The target is a TraR/DksA family transcriptional regulator from Gammaproteobacteria, possibly a single domain of the full protein.

Target sequence: MDTKQIKNKLLAQRAELLRRVAAIKADFAQGKPADFSEQTTESENDDVLRSLRLEAETEIRQINRALEQIDAGEYGTCERCGDAIPAGRLEAIPEATLCTRCA

Starting binder sequence: QEEAERAELLAELRAILEEADALFKRHGGRMRFILDVAKEDLERGRLTKPMLRRFVRFFSRQIHRRAFKSPPQ

In silico complex, binder last:
Amino acid sequence: MDTKQIKNKLLAQRAELLRRVAAIKADFAQGKPADFSEQTTESENDDVLRSLRLEAETEIRQINRALEQIDAGEYGTCERCGDAIPAGRLEAIPEATLCTRCA
Amino acid sequence: QEEAERAELLAELRAILEEADALFKRHGGRMRFILDVAKEDLERGRLTKPMLRRFVRFFSRQIHRRAFKSPPQ
Repeated sequence: MDTKQIKNKLLAQRAELLRRVAAIKADFAQGKPADFSEQTTESENDDVLRSLRLEAETEIRQINRALEQIDAGEYGTCERCGDAIPAGRLEAIPEATLCTRCA
Repeated sequence: QEEAERAELLAELRAILEEADALFKRHGGRMRFILDVAKEDLERGRLTKPMLRRFVRFFSRQIHRRAFKSPPQ
């Protein structure tokens, strides 16, 4: 498995998620849009935006853990039990740090 | 066929996003942002099941609110 290719993929994913988090934070800093006529339930918009940020932040943390494993030479080893993480799992979820059993 | 419920939600979200994009084309602010993110995540296959359900519910309600001015009879 080419960890340099995986590292580059993870870095690209993280950059995109960071841009999303920043955009959401900027939106909340601006307050409500002046064109509220298309919205009748601002709490629903807020809930969706909060969910998007939480999902992105969670993925960013997972990516950071995987990058730490790559830098330490430990990528592909479950950080809970030490077993090898199946190659198929790493292909689907490059940011995985736990094997199927520990996840 | 494998995940019939998930496949149905994905197909529904795809159709809903296409309709929402057309209906809210000139809207700015949060609606435009949420639309863009949902389209991006759908294209890249990054939707978790909870987020999928949240998008379907959210956009369905926004479309119905806009569409429920009585159409001409």

All structures and binding outcomes here are predictions from a computer model, and none has been measured experimentally.

## Variant 1: R46K

R46K leaves computed binding about the same as in the starting design. The binder's R46, in the loop between helices 2 and 3, forms a salt bridge with target E59. Lysine preserves that bridge and also reaches target E95. Either positive side chain appears to suit this acidic spot, and the starting design remains the current lead.

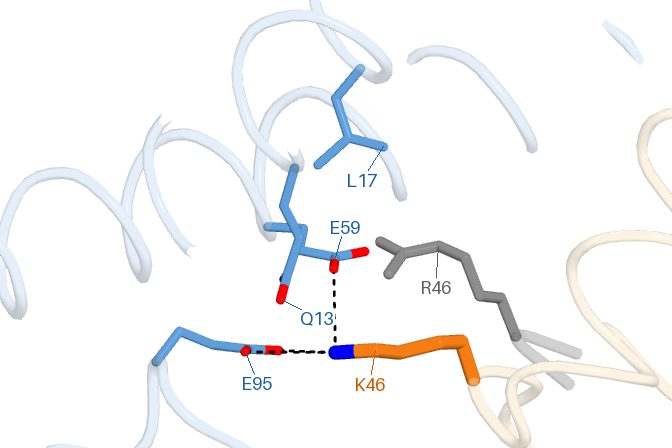
Close-up of R46K near target Q13, L17, E59 and E95, with the old side chain in gray, the new one in orange and target residues in blue. Here and below, any dashes link polar atoms that lie close in one sampled model; the text counts only contacts that most of the models share.

## Variant 2: T48N + F58R

T48N + F58R is predicted to destabilize the complex. Binder loop residue 48 only grazes target E55, before and after. On helix 3, F58 lies against target E44, N45 and V48; arginine adds a salt bridge to E44 but loses N45. The ring may cover this partly nonpolar surface better than a flexible, charged chain, although the two mutations are not tested separately. Neither is kept.

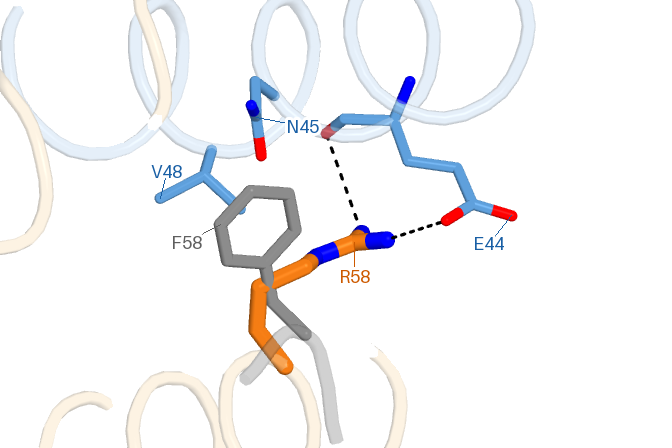
F58R beside target E44, N45 and V48.

## Variant 3: H27M

The predicted effect of H27M is neutral. Neither histidine nor methionine at this binder loop position makes lasting contact with the target, so the added hydrophobicity has no evident partner there. The current lead stays.

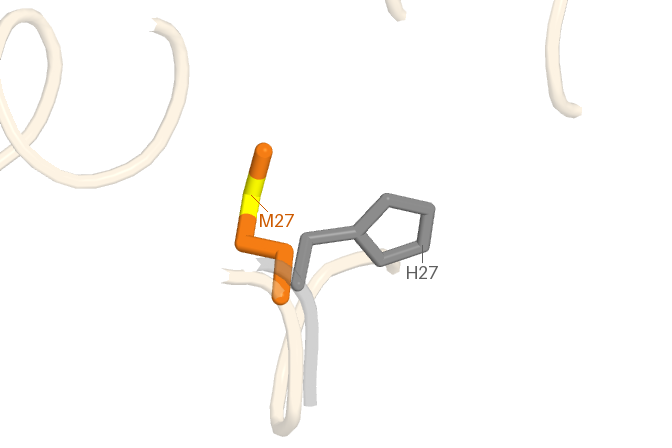
H27M, with the old binder overlaid on the new pose and no target residue near enough to draw.

## Variant 4: H27N + R61N

H27N + R61N performs on a par with the current lead in silico and is not adopted. Binder position 27 stays out of contact. On helix 3, R61 rests against target E44 and forms a salt bridge with it, whereas the shorter, neutral asparagine hardly reaches it. Binder R65 also loses its hydrogen bond to target T41. The R61 bridge seems dispensable, perhaps because R65 pairs with the same glutamate.

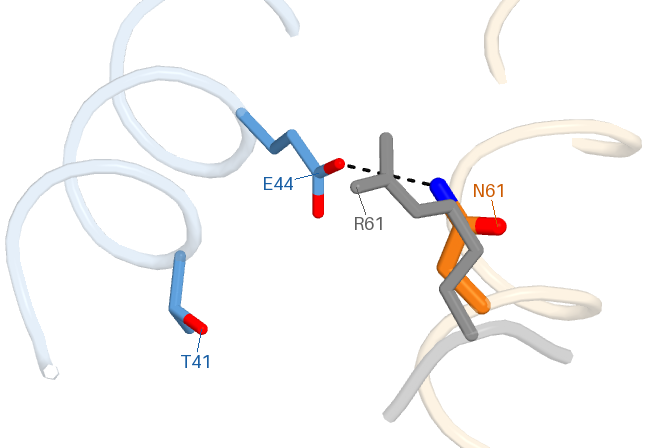
R61N near target T41 and E44.

## Variant 5: E8R + H27E + R44A

With E8R + H27E + R44A, computed binding holds steady. Binder positions 8, in helix 1, and 27 have no stable target contact with either side chain. Alanine at position 44, in helix 2, removes a salt bridge to target E16, and the hydrogen bond from binder R65 to target T41 disappears again. Neither interaction appears essential. The current lead is unchanged.

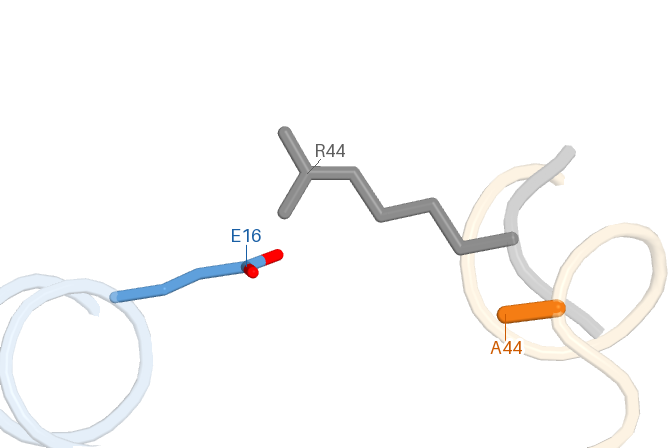
R44A and target E16.

## Variant 6: D41L

D41L is expected neither to help nor to hurt. The binder's D41, on helix 2, forms a salt bridge with target R20. Leucine gives this up for a glancing contact with target L52, while binder F55 gains packing against target V48. The nonpolar gains may offset the lost charge pair, or both may matter little. Aspartate is retained.

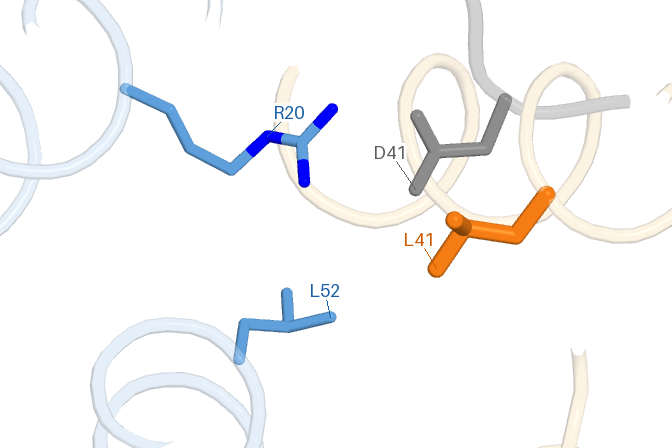
D41L with target R20 and L52.

## Variant 7: E40A

E40A makes no appreciable difference to predicted binding. On helix 2, the binder's E40 has mixed surroundings: it pairs with target R20 but also sits near the like charge of target E16. Alanine removes attraction and repulsion together, which could explain the even result. Binder R65 also drops its hydrogen bond to target T41. The mutation is set aside.

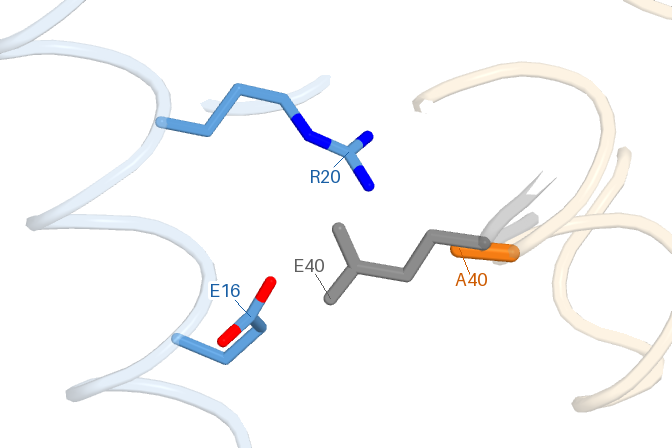
E40A near target E16 and R20.

## Variant 8: M31L + Q62K

M31L + Q62K is predicted to stabilize the complex and becomes the current lead. On helix 3, binder Q62 makes a hydrogen bond to target E44. Lysine replaces it with a salt bridge and also hydrogen-bonds to target N45. On helix 2, M31 has no consistent target contact, and leucine just brushes N45.

Elsewhere, binder R30 now packs against target N45 and binder M51 against target E55, while the bond from binder R65 to target T41 is lost. The lysine's new polar interactions are a plausible source of the gain, but its contribution cannot be separated from the leucine's.

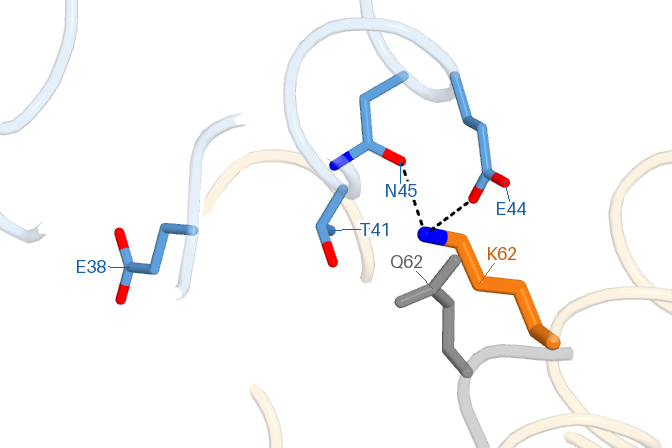
Q62K among target E38, T41, E44 and N45.

## Variant 9: F33M

F33M outperforms the current lead in silico and is carried forward. Binder F33, on helix 2, sits on a hydrophobic patch formed by target A23, I24 and L49. Methionine holds these contacts and extends to target D27. Its flexible chain probably follows this surface more closely than a rigid ring does.

Other binder residues adjust as well. I34 gains target L52 while M51 loses it, and R54 forms a salt bridge with target E55. R30 packs against target D46 but gives up its contact with target N45 and a bridge to target E42. The single mutation accounts for the improvement, though it may act partly through these shifts.

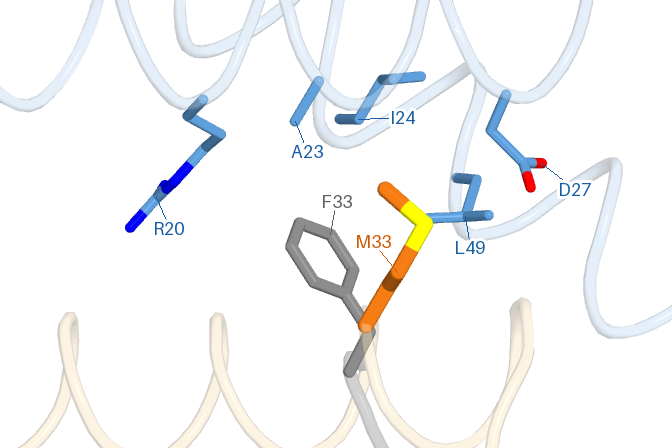
F33M with target R20, A23, I24, D27 and L49.

## Variant 10: S70R

Computed binding is essentially unchanged by S70R. This position lies in the binder's C-terminal tail, where neither serine nor arginine engages the target steadily. Extra positive charge seems to offer little without an acidic partner in reach, and serine stays.

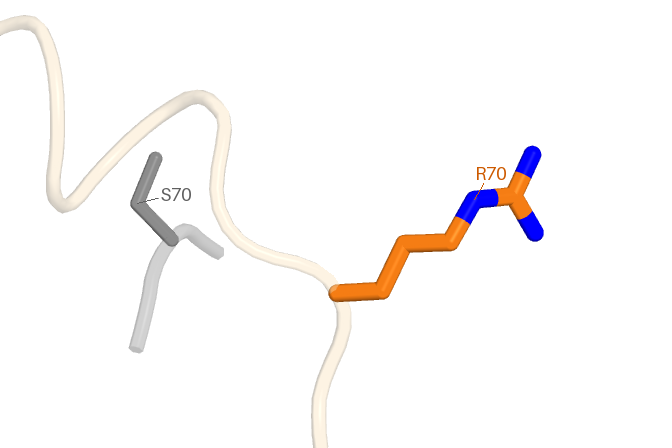
S70R, with the old binder superimposed on the new pose and no target residue close enough to show.

## Variant 11: E40L + R44G

For E40L + R44G, the predicted effect is negligible. Leucine at binder position 40 packs against target E16, removing both the repulsion from that residue and the bridge to target R20. In the current lead, binder R44 pairs with target E59 but lies near the positive R20. Glycine abandons both interactions, and binder R46 now approaches R20 instead. Each site loses favorable and unfavorable contacts that may roughly cancel. The variant is not kept.

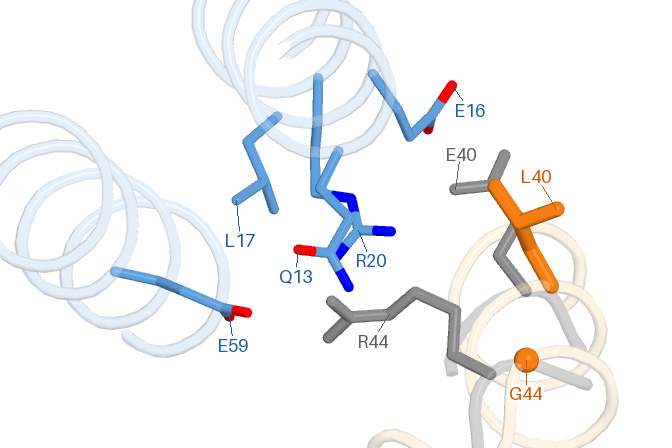
E40L + R44G near target Q13, E16, L17, R20 and E59.

## Variant 12: R30W + I34L

R30W + I34L sends computed binding sharply down and is discarded. Both positions lie on binder helix 2. R30 packs against target D27, F28, D46 and L49, forming salt bridges with the aspartates, while I34 covers target N45, V48, L49 and L52.

The model cannot place this variant on the target with confidence, so its new contacts cannot be interpreted. A bulky indole or a differently branched aliphatic chain could disturb this closely packed region, and this pair alone cannot distinguish the two.

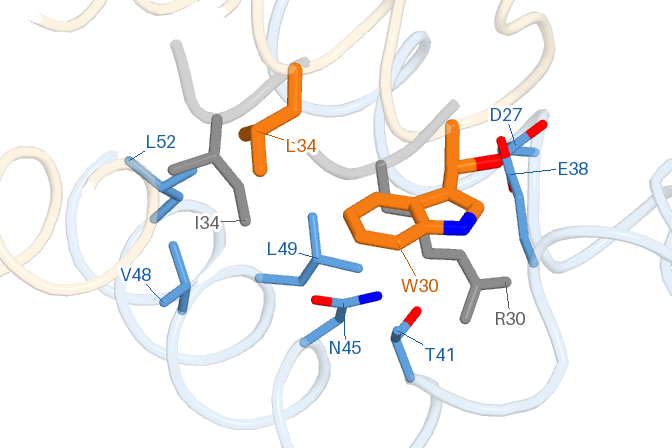
R30W + I34L with target D27, E38, T41, N45, V48, L49 and L52.

## Variant 13: V37Y + E40R + M51Q

The predicted effect of V37Y + E40R + M51Q is positive, and the variant becomes the current lead. On helix 2, binder V37 touches target R20 and L52; the larger tyrosine also reaches target I24 and L49, covering more of the hydrophobic patch. Arginine at binder position 40 gives up the bridge to target R20 but packs against target E16 and turns repulsion into a salt bridge. On helix 3, glutamine replaces the packing of binder M51 against target E55 with a hydrogen bond.

Binder R44 also gains contact with target Q13, while binder R30 loses packing on target D46 and binder I34 on target L52. Each mutation makes chemical sense, but none can be credited individually.

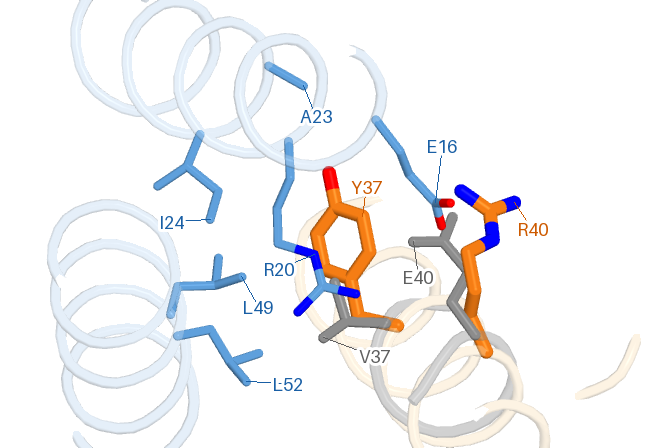
V37Y + E40R among target E16, R20, A23, I24, L49 and L52.

## Variant 14: R44T + K62H

R44T + K62H matches the current lead in silico and does not replace it. Threonine at binder position 44 loses the contacts with target Q13 and E59, but binder R46 takes over the E59 bridge. Histidine at position 62 loses the bridge to target E44 and preserves the hydrogen bond to target N45. Binder I34 and R54 gain packing on target L52 and V48, respectively. These compensations may explain the tolerance, and a full positive charge at position 62 appears optional.

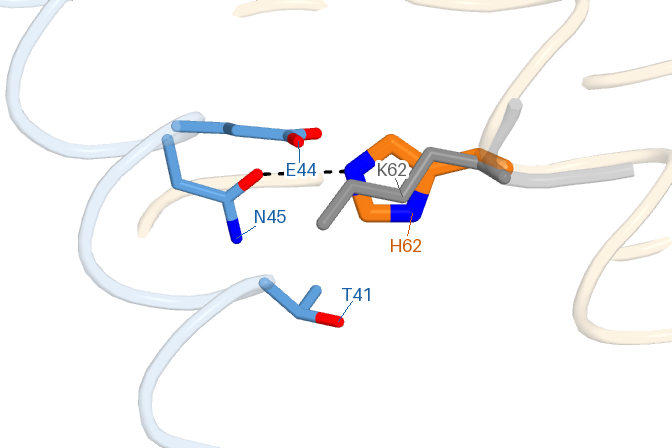
K62H beside target T41, E44 and N45.

## Variant 15: R30W

R30W alone is predicted to destabilize the complex severely and is not kept. Tryptophan still touches target D27 and L49 and spreads toward target K32, P33, E42 and N45, but it loses target F28 and the salt bridges to target D27 and D46. Binder Y37 also loses target L49, and binder K62 its bridge to target E44.

Touching more residues does not guarantee a better fit: the large ring seems poorly accommodated in this polar site. R30W could by itself explain the earlier result with I34L, leaving the effect of that leucine unknown.

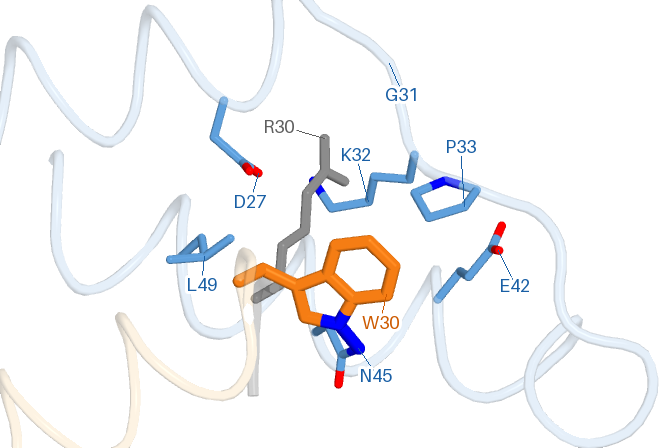
R30W among target D27, G31, K32, P33, E42, N45 and L49.

## Variant 16: R44A + Q51L

R44A + Q51L is expected to hurt binding, so the current lead stays. Alanine at binder position 44 loses target Q13 and E59, although binder R46 picks up both. Leucine at position 51 cannot hydrogen-bond to target E55 and only skims target L52. Binder R54 also loses its bridge to E55, bonding to target S51 instead.

Since earlier variants tolerate alanine, glycine and threonine at position 44, Q51L and the lost E55 interactions are the likelier cause, though this mutation is not tested alone.

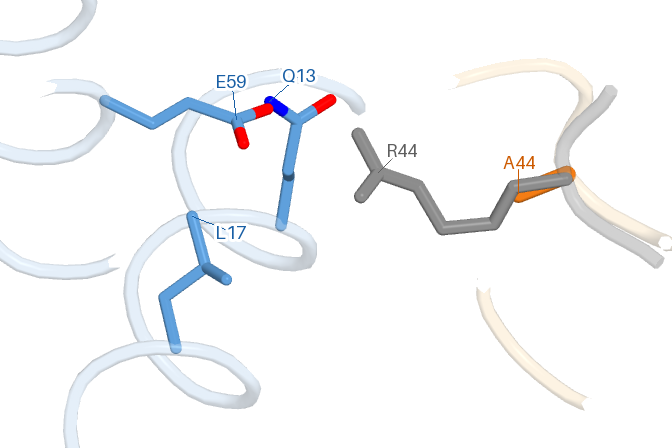
R44A near target Q13, L17 and E59.

## Variant 17: K69Y

K69Y leaves predicted binding where it was. Like its neighbor at position 70, this residue in the binder's tail makes no persistent target contact, and an aromatic ring does not create one. Lysine is retained.

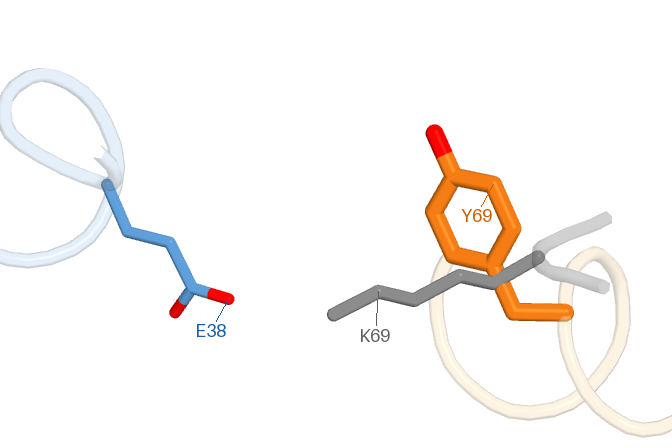
K69Y with target E38.

## Variant 18: R30E + F58Y

With R30E + F58Y, computed binding stays level, and the current lead stands. Glutamate at binder position 30 sits near the like charges of target D27 and D46, but it finds a salt bridge to target K32 and a hydrogen bond to target N45, and still packs on target L49. Tyrosine at position 58 loses target E44, keeps its packing on target N45 and V48, and hydrogen-bonds to N45. Binder R54 gains contact with target S51, while binder Y37 loses L49.

Unless the tyrosine masks a penalty, position 30 tolerates charge reversal. This suggests that tryptophan's difficulty lies in its bulk or nonpolar character more than in the missing positive charge.

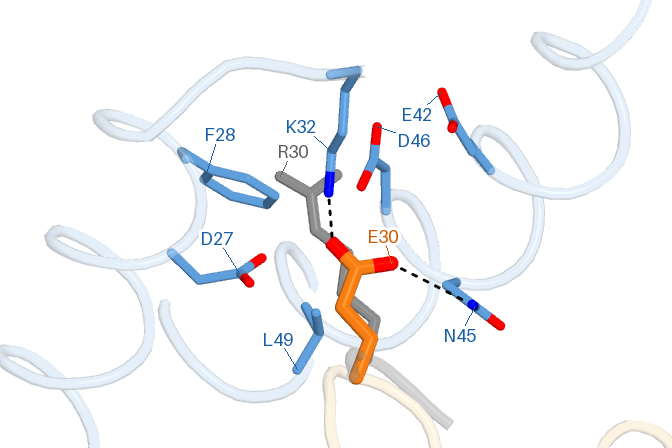
R30E among target D27, F28, K32, E42, N45, D46 and L49.

## The resulting design

The best design is variant 13, which carries M31L + F33M + V37Y + E40R + M51Q + Q62K. It far outperforms the starting design in silico, and its interface is predicted with confidence.

Final binder sequence: QEEAERAELLAELRAILEEADALFKRHGGRLRMILDYAKRDLERGRLTKPQLRRFVRFFSRKIHRRAFKSPPQ

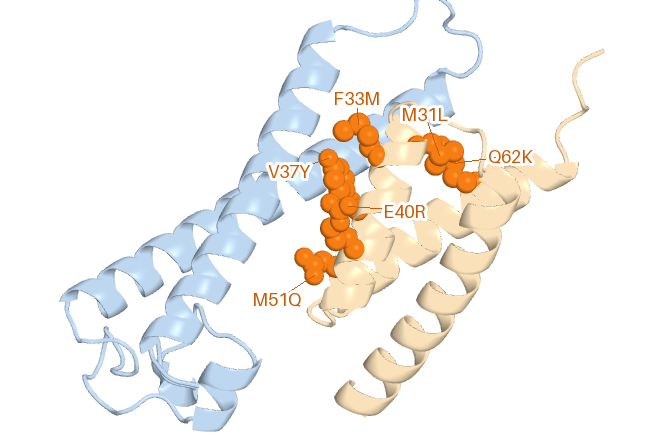
The whole final complex, with the target in pale blue, the binder in pale orange and side chains that differ from the start as orange spheres.

## What this target wants from a binder

The predictions favor nonpolar packing by binder helices 2 and 3 over target A23, I24, V48, L49 and L52. Flexible methionine at binder position 33 has the clearest support, as an improvement made alone. I34, Y37, F55 and F58 complete this surface, with an aromatic ring apparently preferred at position 58.

Around that core, the predictions favor polar partners for the target's acidic residues. Binder R30 meets target D27 and D46, binder R40 meets target E16, and binder Q51 and R54 meet target E55. Binder K62 joins R61 and R65 at target E44 and also bonds to target N45, a bond histidine can supply too. The support for Y37, R40, Q51 and K62 comes only from combined mutations. Individual salt bridges from binder positions 41, 44 and 61 appear expendable, lysine serves as well as arginine at 46, and the changes tried at 8, 27, 69 and 70 bring no predicted benefit.

Above all, the predictions argue against tryptophan at binder position 30, where a slimmer, charged side chain seems to fit. Less conclusively, they disfavor arginine in place of the ring at position 58, and leucine at position 51, where it leaves target E55 without its partners.